# Heavy- and Light-Chain Substitutions in an Antibody Fv Against a Fungal Peptidylprolyl Isomerase

## Starting design and its placement

The starting design is an antibody Fv, a paired heavy-chain and light-chain variable domain, placed against a peptidylprolyl isomerase from Hypocreales. Enzymes of this class speed the cis–trans isomerization of peptide bonds that precede proline. All structures and all effects on binding described here are computed by a prediction model; none is a laboratory measurement.

Target sequence: MGVTKTTHTAGNGAQPSNGDTVTIEYTGYLKDPSKPNNKGDKFDSSVGRGDFVVKIGVGQVIKGWDEGVTKMKVGEKATLDISSDYGYGAKGFPGHIPPNSDLIFDVELKNVKK

Starting Fv sequence: VH: DVQLQESGPSLVKPSQTLSLTCSVTGDSVFNGLWSWIRKFPGNRLEYMGYVLSFHTRYYNPSLKSRISITRDTSKNQYYLDLNSVTTEDTATYYCANSHFDYWGQGTLVTVSA VL: DIVLTQSPATLSVTPGNSVSLSCRASQSVSNEFHWYQQKSHESPRLLIKAVSTLASGIPSRFSGSGSGTDFTLSINSVETEDFGMYFCQQINRYSITFGGGTKLEIK

Here is the predicted structure of the unmutated complex.
């Protein structure tokens, strides 16, 4: 329950505080324990579409990002393993995110701006 | 209760870009899937597309090269841009929420020289 | 992509009688299948969600059924307020489409 961060590349830059603007490259998957690295269907990615820029820690993204990304440093690459209550919850979204979906995100924190 | 309201021009000339705004109250445009739908004069509905959290977008393939749906969380609004319009884009345009249980009133856009 | 074909295009009915409206999909669809009503000068209103679940505030004279490719909206004892357009909708990961509509009108 919640979010578990697994670091693949350590960062050495700034760590975001709540309200900071972050720049992130990401790929999101529905969690599927039967697949390698628990990565099921990909449902979204910034790769090829430009990095994602958002205020973090303030409810403008799913809770798993608000809690997971605020524990990262610029330059870090990590995987966020996010339970459904920290994602899109029991309702999900018609045709896109099934109800009660756990999520896996590969993320790279590229920049933080105050 | 969620409320949605469309706004924008009622008349657009051919080859221009049609730009509409949906203003949302009672929910955040970051929290959910936000749709554009249009109704043609013959009462045919066409689902145009949605914006979802992060970079997720869906565009009807028939509109894919011409359509863009974006949002602005500071204003709690989301937008439709439809490029290179023709008279065949004359329709009533609606915005709607994730589960289609709340719709705007609709705005008629006429494309005419 | 998935085409939804509604029949009949127009249905004339005397109030008090019951009717069924058909929607056929070009390929099998999931339970993400919905029905909408649209009266003159109004926005579409969700009637039935997930094939058979009444939306909030919808009278029990409306019901939905079906699976796969064949779906039905039934109105038991049509009232004068029921006249208007009816649309079916399917949603899947690759497309969201509406049927062509059925006009329900007074006989």
């Amino acid at each position: 329950m919640g979010v578990t961060k697994t670091t693949h590349t350590a960062g050495n830059g700034a760590q975001p505080s709540n309200g900071d603007t972050v720049t992130i490259e990401y790929t999101g998957y529905l969690k599927d324990p039967s697949k390698p690295n628990n990565k099921g269907d990909k449902f979204d990615s910034s790769v090829g579409r430009g990095d994602f820029v958002v205020k973090i820690g303030v409810g403008q993204v799913i809770k798993g990002w608000d809690e997971g990304v605020t524990k990262m440093k610029v330059g870090e690459k990590a995987t966020l393993d996010i339970s459904s209550d920290y994602g899109y919850g029991a309702k999900g979204f018609p045709g896109h995110i099934p109800p009660n979906s756990d999520l896996i995100f590969d993320v790279e924190l590229k920049n933080v701006k105050k | 209760d969620v409320q949605l309201q469309e706004s924008g021009p009622s008349l657009v000339k051919p080859s221009q870009t049609l730009s509409l705004t949906c203003s949302v109250t009672g929910d955040s445009v970051f929290n959910g899937l936000w749709s554009w739908i249009r109704k043609f004069p013959g009462n045919r509905l066409e689902y145009m597309g949605y914006v979802l959290s992060f970079h997720t977008r869906y565009y009807n393939p028939s509109l894919k090269s011409r359509i863009s749906i974006t949002r602005d969380t500071s204003k709690n609004q989301y937008y439709l841009d439809l490029n290179s319009v023709t008279t065949e884009d004359t329709a009533t345009y609606y915005c709607a929420n994730s589960h289609f249980d709340y719709w705007g009133q609709g705005t008629l856009v006429t494309v005419s020289a | 992509d998935i085409v939804l074909t509604q029949s009949p295009a127009t249905l004339s009915v005397t109030p008090g009688n019951s009717v069924s409206l058909s929607c056929r999909a070009s390929q099998s669809v999931s339970n993400e299948f919905h029905w909408y009503q649209q009266k003159s000068h109004e926005s579409p209103r969700l009637l039935i969600k997930a094939v058979s679940t009444l939306a909030s505030g919808i009278p029990s004279r409306f019901s939905g059924s079906g699976s796969g490719t064949d779906f039905t909206l039934s109105i038991n004892s049509v009232e004068t307020e029921d006249f208007g357009m009816y649309f079916c909708q399917q949603i899947n990961r690759y497309s969201i489409t509406f049927g062509g509509g059925t006009k329900l009108e007074i006989k």

Numbering runs sequentially along each chain. Binder residues are labeled heavy-chain or light-chain; the others belong to the target.

The heavy chain supplies most of the modelled interface. In CDR-H2, heavy-chain Phe54 sits among the target's Tyr26, Phe52, Trp65 and Phe105. Beside it, heavy-chain His55 makes backbone hydrogen bonds to Tyr26, Asp44 and Arg49, and heavy-chain Ser53 bonds to Tyr88. Heavy-chain Leu33, Leu52 and Ser98 lie against the target's Phe93. The light chain covers Pro94 with Glu32 and Ile91, while its Arg93 forms a salt bridge with Asp41.

Each candidate below is compared with the template, the best design so far, which a better-ranked candidate replaces.

## Heavy-chain Leu52→Lys

This candidate carries one CDR-H2 substitution and is a far poorer predicted binder than the template, which stays as it was. Leu52 rests on the target's Phe93 and His96; Lys52 has no confidently modelled position. A likely reason is that a charged side chain suits this largely aromatic surface poorly.

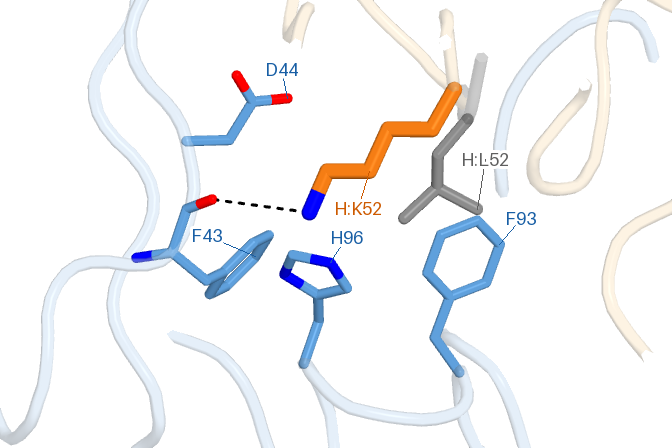
Heavy-chain Leu52→Lys near target Phe43, Asp44, Phe93 and His96, with the old side chain gray, the new one orange and target residues blue. Dashes in these pictures mark polar contacts in a single prediction; the text follows the consensus of the predictions, so the two can differ.

## Heavy-chain Leu33→Met + light-chain Glu32→Asn

The pair, in CDR-H1 and CDR-L1, is predicted to be harmless, ranking level with the template, which is retained. Met33 keeps Leu33's contact with the target's Phe93, plausibly because both side chains are apolar. Asn32 only grazes Pro94 and Gly95, where Glu32 rested on Pro94.

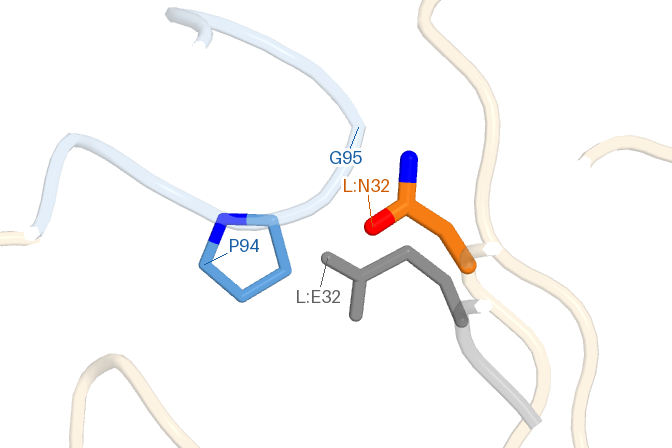
Light-chain Glu32→Asn near target Pro94 and Gly95.

## Heavy-chain Ser53→Leu + light-chain Glu32→Val

Together these substitutions leave the predicted ranking about the same, and neither is carried forward. Leu53 gives up Ser53's hydrogen bond to the target's Tyr88 but packs against Phe43, Asp44 and Tyr88. Val32 still covers Pro94. The new apolar contact may offset the lost hydrogen bond.

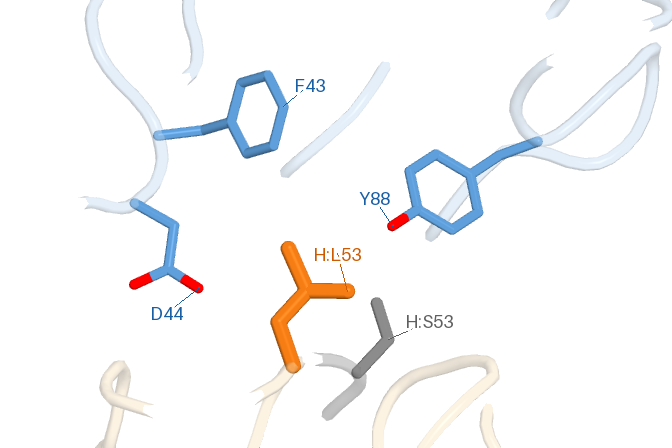
Heavy-chain Ser53→Leu near target Phe43, Asp44 and Tyr88.

## Light-chain Glu32→Tyr + light-chain Arg93→Ser

This light-chain pair ranks worse than the template, which is kept. Glu32 covers the target's Pro94, and Arg93 has a salt bridge to Asp41 and backbone pairing with Gly95. Neither replacement is placed confidently. Serine, being uncharged, cannot form that salt bridge, but the pair does not show which substitution does the harm.

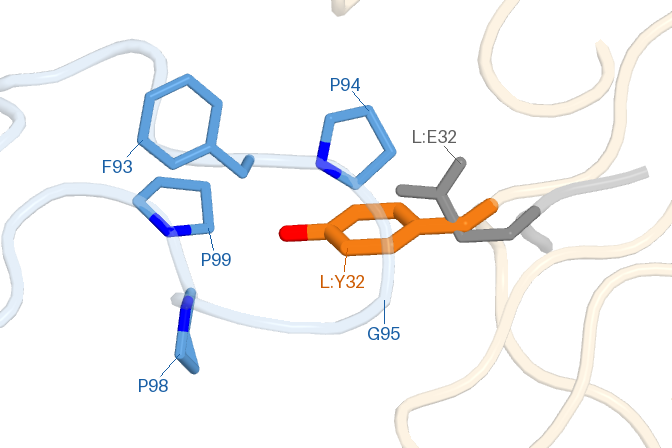
Light-chain Glu32→Tyr near target Phe93, Pro94, Gly95, Pro98 and Pro99.

## Heavy-chain Tyr50→Leu + heavy-chain Thr56→Tyr

The predicted effect of this CDR-H2 pair is neutral, and the template does not change. Leu50 packs on the target's His96, which Tyr50 only brushes. Tyr56 retains the backbone hydrogen bond to Asp44, loses the side-chain one, and adds packing and a hydrogen bond at His96. Heavy-chain Leu52 loses its own contact with His96, so gains and losses may roughly cancel.

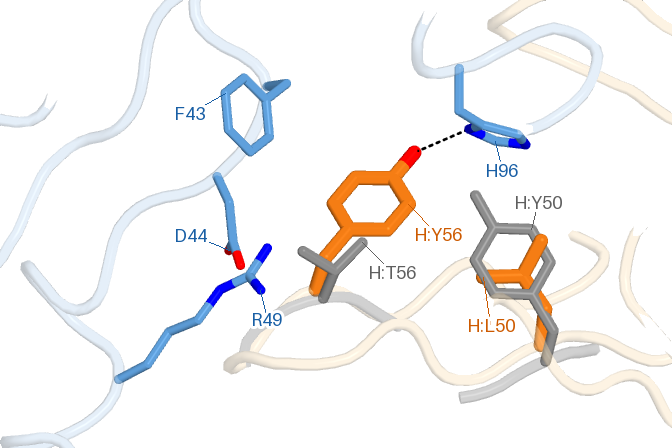
Heavy-chain Tyr50→Leu and Thr56→Tyr near target Phe43, Asp44, Arg49 and His96.

## Heavy-chain Tyr50→Gln + heavy-chain Phe54→Val

With both substitutions in place, the modelled interface deteriorates severely, and the template stands. Phe54 had been surrounded by the target's Tyr26, Phe52, Trp65 and Phe105; neither Val54 nor Gln50 has a confident position. Valine is smaller and not aromatic, so it probably fills that site less well, although the share owed to Gln50 is unknown.

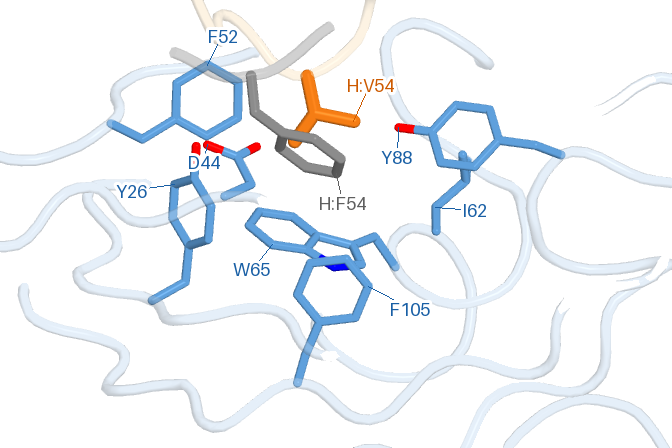
Heavy-chain Phe54→Val near target Tyr26, Asp44, Phe52, Ile62, Trp65, Tyr88 and Phe105.

## Heavy-chain Phe54→Tyr + light-chain Arg93→Lys

This candidate is a better predicted binder and becomes the template, with both substitutions carried forward. Tyr54 stays against the target's Tyr26, Phe52 and Trp65, exchanges Phe105 for Val61, and adds a side-chain hydrogen bond to the backbone of Ile62. Lys93 loses the salt bridge to Asp41 and only skims Gly95 and His96. Tyrosine's hydroxyl, which phenylalanine lacks, may explain the gain, but the pair does not isolate it.

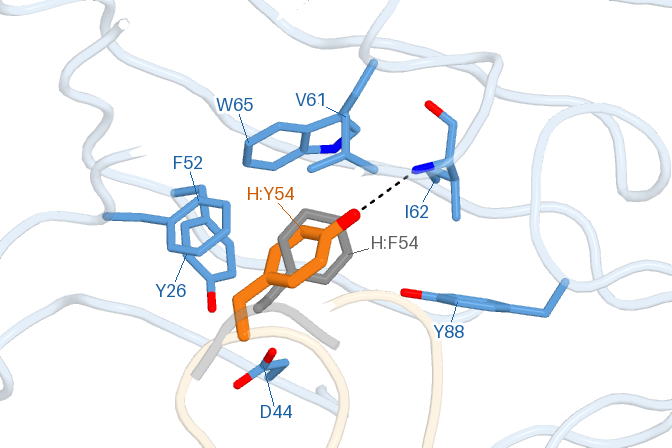
Heavy-chain Phe54→Tyr near target Tyr26, Asp44, Phe52, Val61, Ile62, Trp65 and Tyr88.

## Heavy-chain Asn31→Asp + heavy-chain Ser53→Gly

The pair ranks worse than the new template and is dropped. Asn31 packs on the target's Val61 and hydrogen-bonds to the backbone of Ile62; Asp31 makes only slight contact there. Gly53, with no side chain to bond with, loses the link to Tyr88. Either loss could contribute.

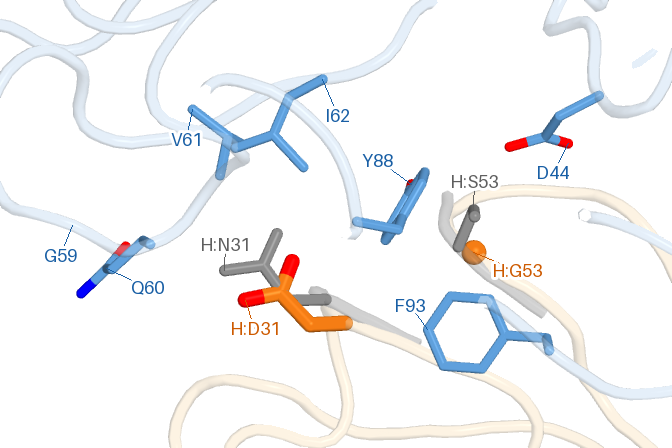
Heavy-chain Asn31→Asp and Ser53→Gly near target Asp44, Gly59, Gln60, Val61, Ile62, Tyr88 and Phe93.

## Heavy-chain Leu52→Phe

Tested alone, this substitution is predicted to be helpful, and it joins the template. Leu52 touches the target's Phe93 and His96; Phe52 keeps both and extends to Phe43 and Ile97. The larger aromatic side chain probably covers more of this mostly apolar patch. Heavy-chain Asp101 also gains a salt bridge with Lys91.

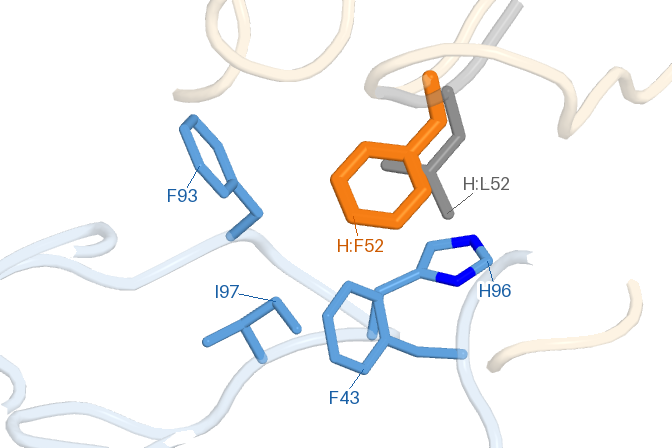
Heavy-chain Leu52→Phe near target Phe43, Phe93, His96 and Ile97.

## Heavy-chain Phe52→Leu + heavy-chain Tyr54→Phe

Restoring the starting residues at these two positions gives a far poorer predicted binder, so the template keeps Phe52 and Tyr54. Leu52 retains only the target's Phe93 from Phe52's four contacts. Phe54 regains Phe105 but loses Val61 and the hydrogen bond to the backbone of Ile62. The candidate before this one shows that Phe52 helps by itself; the larger drop here suggests, without proving, that Tyr54 matters too.

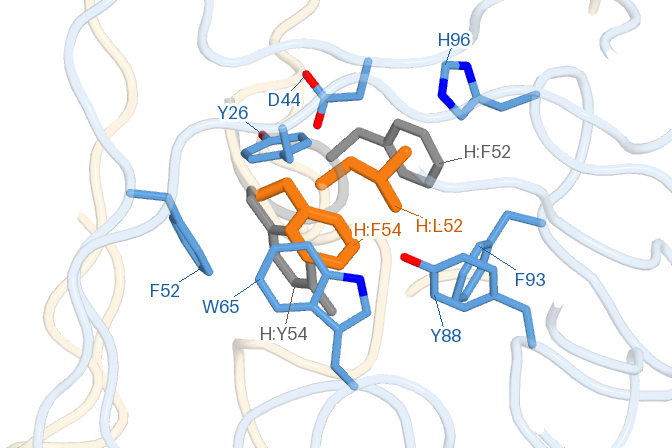
Heavy-chain Phe52→Leu and Tyr54→Phe near target Tyr26, Asp44, Phe52, Trp65, Tyr88, Phe93 and His96.

## Heavy-chain Phe52→Tyr

The predicted effect of this single substitution is negative, and Phe52 remains in the template. Tyr52 touches the same target residues as Phe52: Phe43, Phe93, His96 and Ile97. The direct contacts therefore do not explain the result. The added hydroxyl may sit poorly against this mostly apolar patch. Nearby, heavy-chain Ser28 loses its hydrogen bond to the backbone of Gln60.

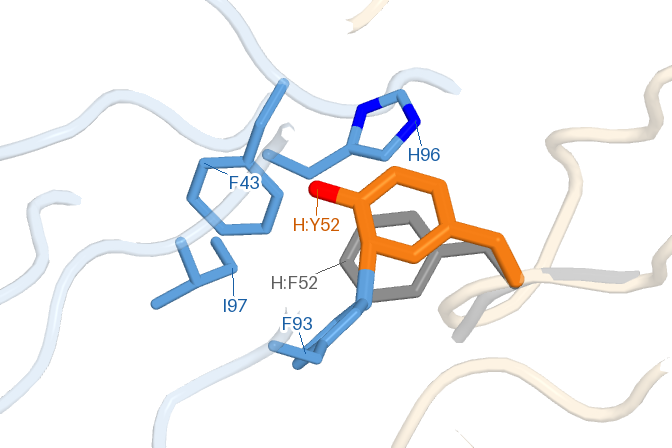
Heavy-chain Phe52→Tyr near target Phe43, Phe93, His96 and Ile97.

## Heavy-chain Phe30→Met + heavy-chain Tyr54→Leu

This pair is predicted to be strongly harmful, and the template is unchanged. Met30 stays on the target's Phe52 but exchanges Val54 for Gln60. Leu54 still reaches Tyr26, Phe52 and Trp65, yet loses Val61 and the side-chain hydrogen bond to the backbone of Ile62. Leucine has no polar group to make that bond, a probable part of the cost, though Met30 may share the blame.

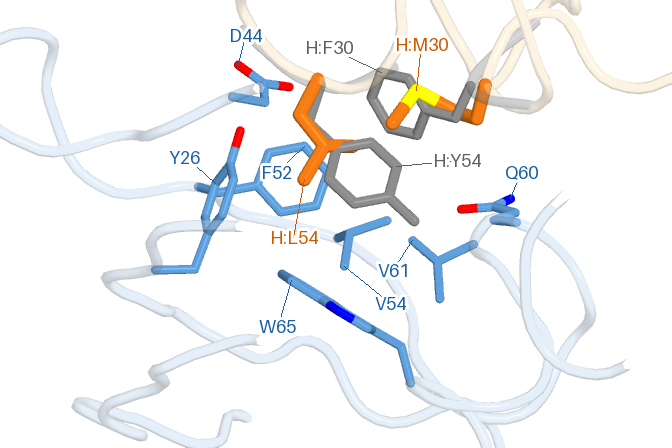
Heavy-chain Phe30→Met and Tyr54→Leu near target Tyr26, Asp44, Phe52, Val54, Gln60, Val61 and Trp65.

## Heavy-chain Asn31→Ile + heavy-chain His99→Tyr

The modelled interface improves with this pair, and both substitutions enter the template. In the current template Asn31 only skims the target, whereas Ile31 packs on Gln60, Val61 and Tyr88. Tyr99 repeats the contacts of His99: Lys91, Phe93, Pro94 and a hydrogen bond to the backbone of Gly92. Ile31's apolar contact is a plausible source of the gain, but the two are not separated. The salt bridge between heavy-chain Asp101 and Lys91 is lost.

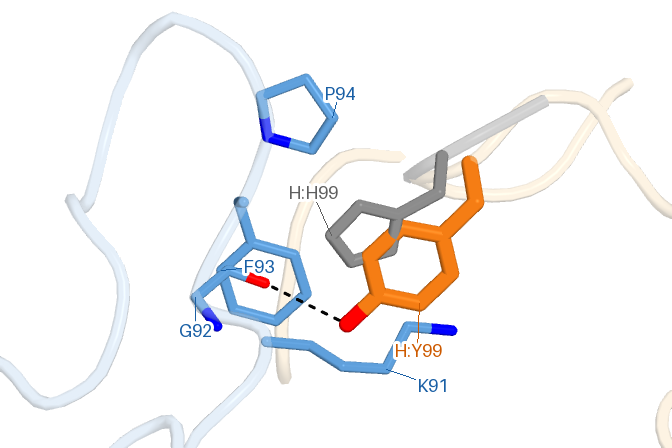
Heavy-chain His99→Tyr near target Lys91, Gly92, Phe93 and Pro94.

## Heavy-chain Tyr54→Gln

As a single substitution, this gives a far poorer predicted binder, and Tyr54 stays. Gln54 keeps the target's Tyr26 and Phe52 and the backbone hydrogen bond to Asp44, but loses Val61, Trp65 and the side-chain bond to the backbone of Ile62. Glutamine is polar but not aromatic, which probably suits this aromatic site less well.

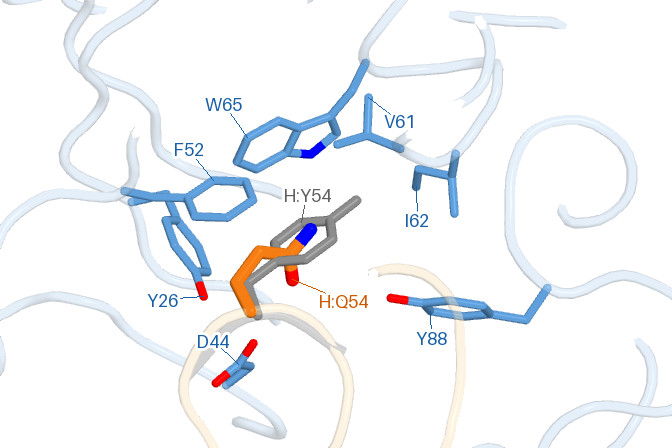
Heavy-chain Tyr54→Gln near target Tyr26, Asp44, Phe52, Val61, Ile62, Trp65 and Tyr88.

## Heavy-chain Ser53→Phe

This candidate ranks far worse, leaving the template as it is. Phe53 replaces one hydrogen bond to the target's Tyr88 with packing on Phe43, Asp44, Ile62, Tyr88 and Phe105. More contact does not mean a better prediction here: heavy-chain His55 loses its backbone hydrogen bond to Arg49 and its contact with Ser45. The bulk of phenylalanine may disturb these neighbors.

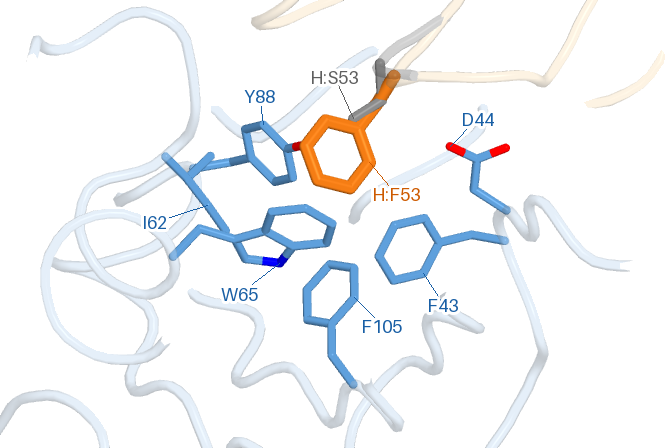
Heavy-chain Ser53→Phe near target Phe43, Asp44, Ile62, Trp65, Tyr88 and Phe105.

## Heavy-chain Ser53→Arg

Arginine at this position is also predicted to be very harmful, so Ser53 is retained. Arg53 keeps the hydrogen bond to the target's Tyr88 and adds a salt bridge with Asp44. Meanwhile, heavy-chain Tyr54 loses Val61 and its bond to the backbone of Ile62. The large side chain may cost more at Tyr54 than its charge earns.

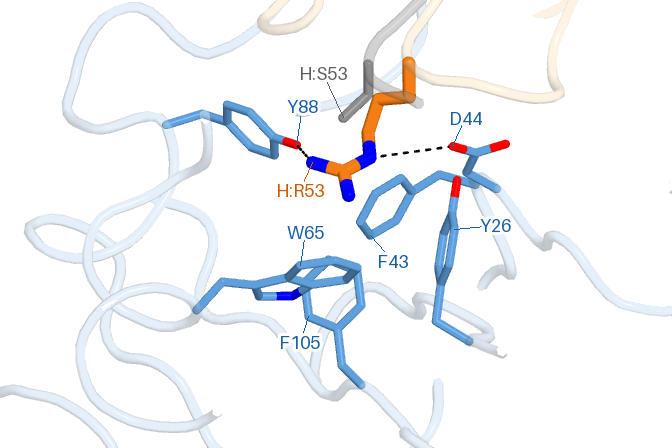
Heavy-chain Ser53→Arg near target Tyr26, Phe43, Asp44, Trp65, Tyr88 and Phe105.

## Heavy-chain Ile31→Val + heavy-chain Ser53→Gly

The pair is a poorer predicted binder, and neither substitution is adopted. Val31 keeps the target's Val61 and Tyr88 but loses Gln60, as might be expected of a shorter side chain. Gly53 again gives up the hydrogen bond to Tyr88. The effects cannot be separated.

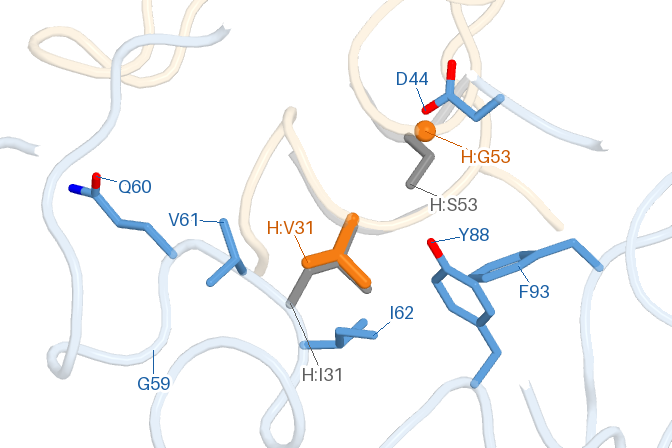
Heavy-chain Ile31→Val and Ser53→Gly near target Asp44, Gly59, Gln60, Val61, Ile62, Tyr88 and Phe93.

## Heavy-chain Thr56→Phe + heavy-chain Ser98→Leu

These substitutions rank about level with the template, which is not replaced. Phe56 loses Thr56's side-chain hydrogen bonds to the target's Asp44 and the backbone of Phe43, but keeps the backbone bond to Asp44 and packs on His96. Leu98 has no steady contact, where Ser98 rested on Phe93. The new packing may offset the lost bonds.

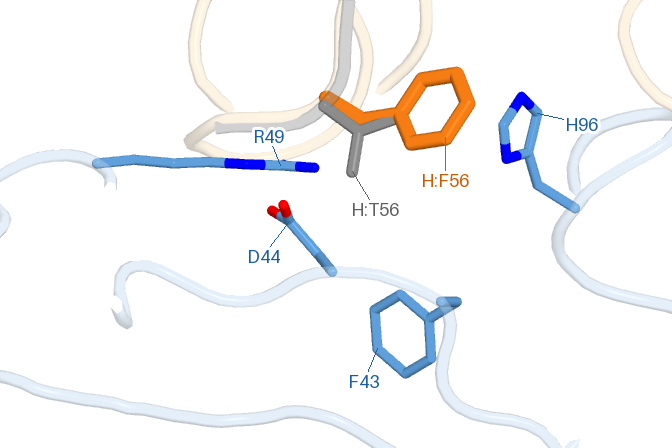
Heavy-chain Thr56→Phe near target Phe43, Asp44, Arg49 and His96.

## The final design

The best design is the template that emerged with Ile31 and Tyr99. It carries heavy-chain Asn31→Ile, Leu52→Phe, Phe54→Tyr and His99→Tyr, plus light-chain Arg93→Lys. It ranks far better than the starting design, and its modelled interface is held with moderate confidence. In this model, light-chain Lys93 forms a salt bridge with the target's Asp41.

Final Fv sequence: VH: DVQLQESGPSLVKPSQTLSLTCSVTGDSVFIGLWSWIRKFPGNRLEYMGYVFSYHTRYYNPSLKSRISITRDTSKNQYYLDLNSVTTEDTATYYCANSYFDYWGQGTLVTVSA VL: DIVLTQSPATLSVTPGNSVSLSCRASQSVSNEFHWYQQKSHESPRLLIKAVSTLASGIPSRFSGSGSGTDFTLSINSVETEDFGMYFCQQINKYSITFGGGTKLEIK

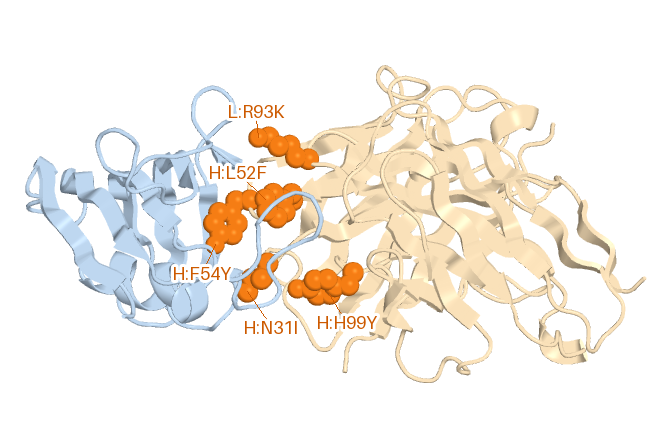
The whole final complex, with the target pale blue, the binder pale orange and the side chains that differ from the start shown as orange spheres.

## What this target wants from a binder

The predictions favor a heavy-chain CDR-H2 that brings aromatic side chains to two neighboring sites. At position 54, the site lined by the target's Tyr26, Phe52 and Trp65 favors tyrosine, which is aromatic and can also bond to the backbone of Ile62. Glutamine alone is far worse; valine, leucine and phenylalanine also fall far behind, but only in pairs. At position 52, facing Phe43, Phe93, His96 and Ile97, phenylalanine is favored over leucine and tyrosine, and lysine is best avoided.

Between them, position 53 favors a small serine that bonds to Tyr88. Phenylalanine and arginine are each far worse alone, despite added contacts. Glycine appears only in poorer pairs, while leucine is tolerated in one pair on the starting design.

Other lessons are less certain. Isoleucine at heavy-chain position 31 and tyrosine at 99 are favored together, without separate credit. Heavy-chain position 56 seems tolerant, since tyrosine and phenylalanine each appear in neutral pairs. On the light chain, position 32 accepts asparagine or valine in neutral pairs, and lysine at 93 arrives in an improved one; the pair of Tyr32 and Ser93 is better avoided.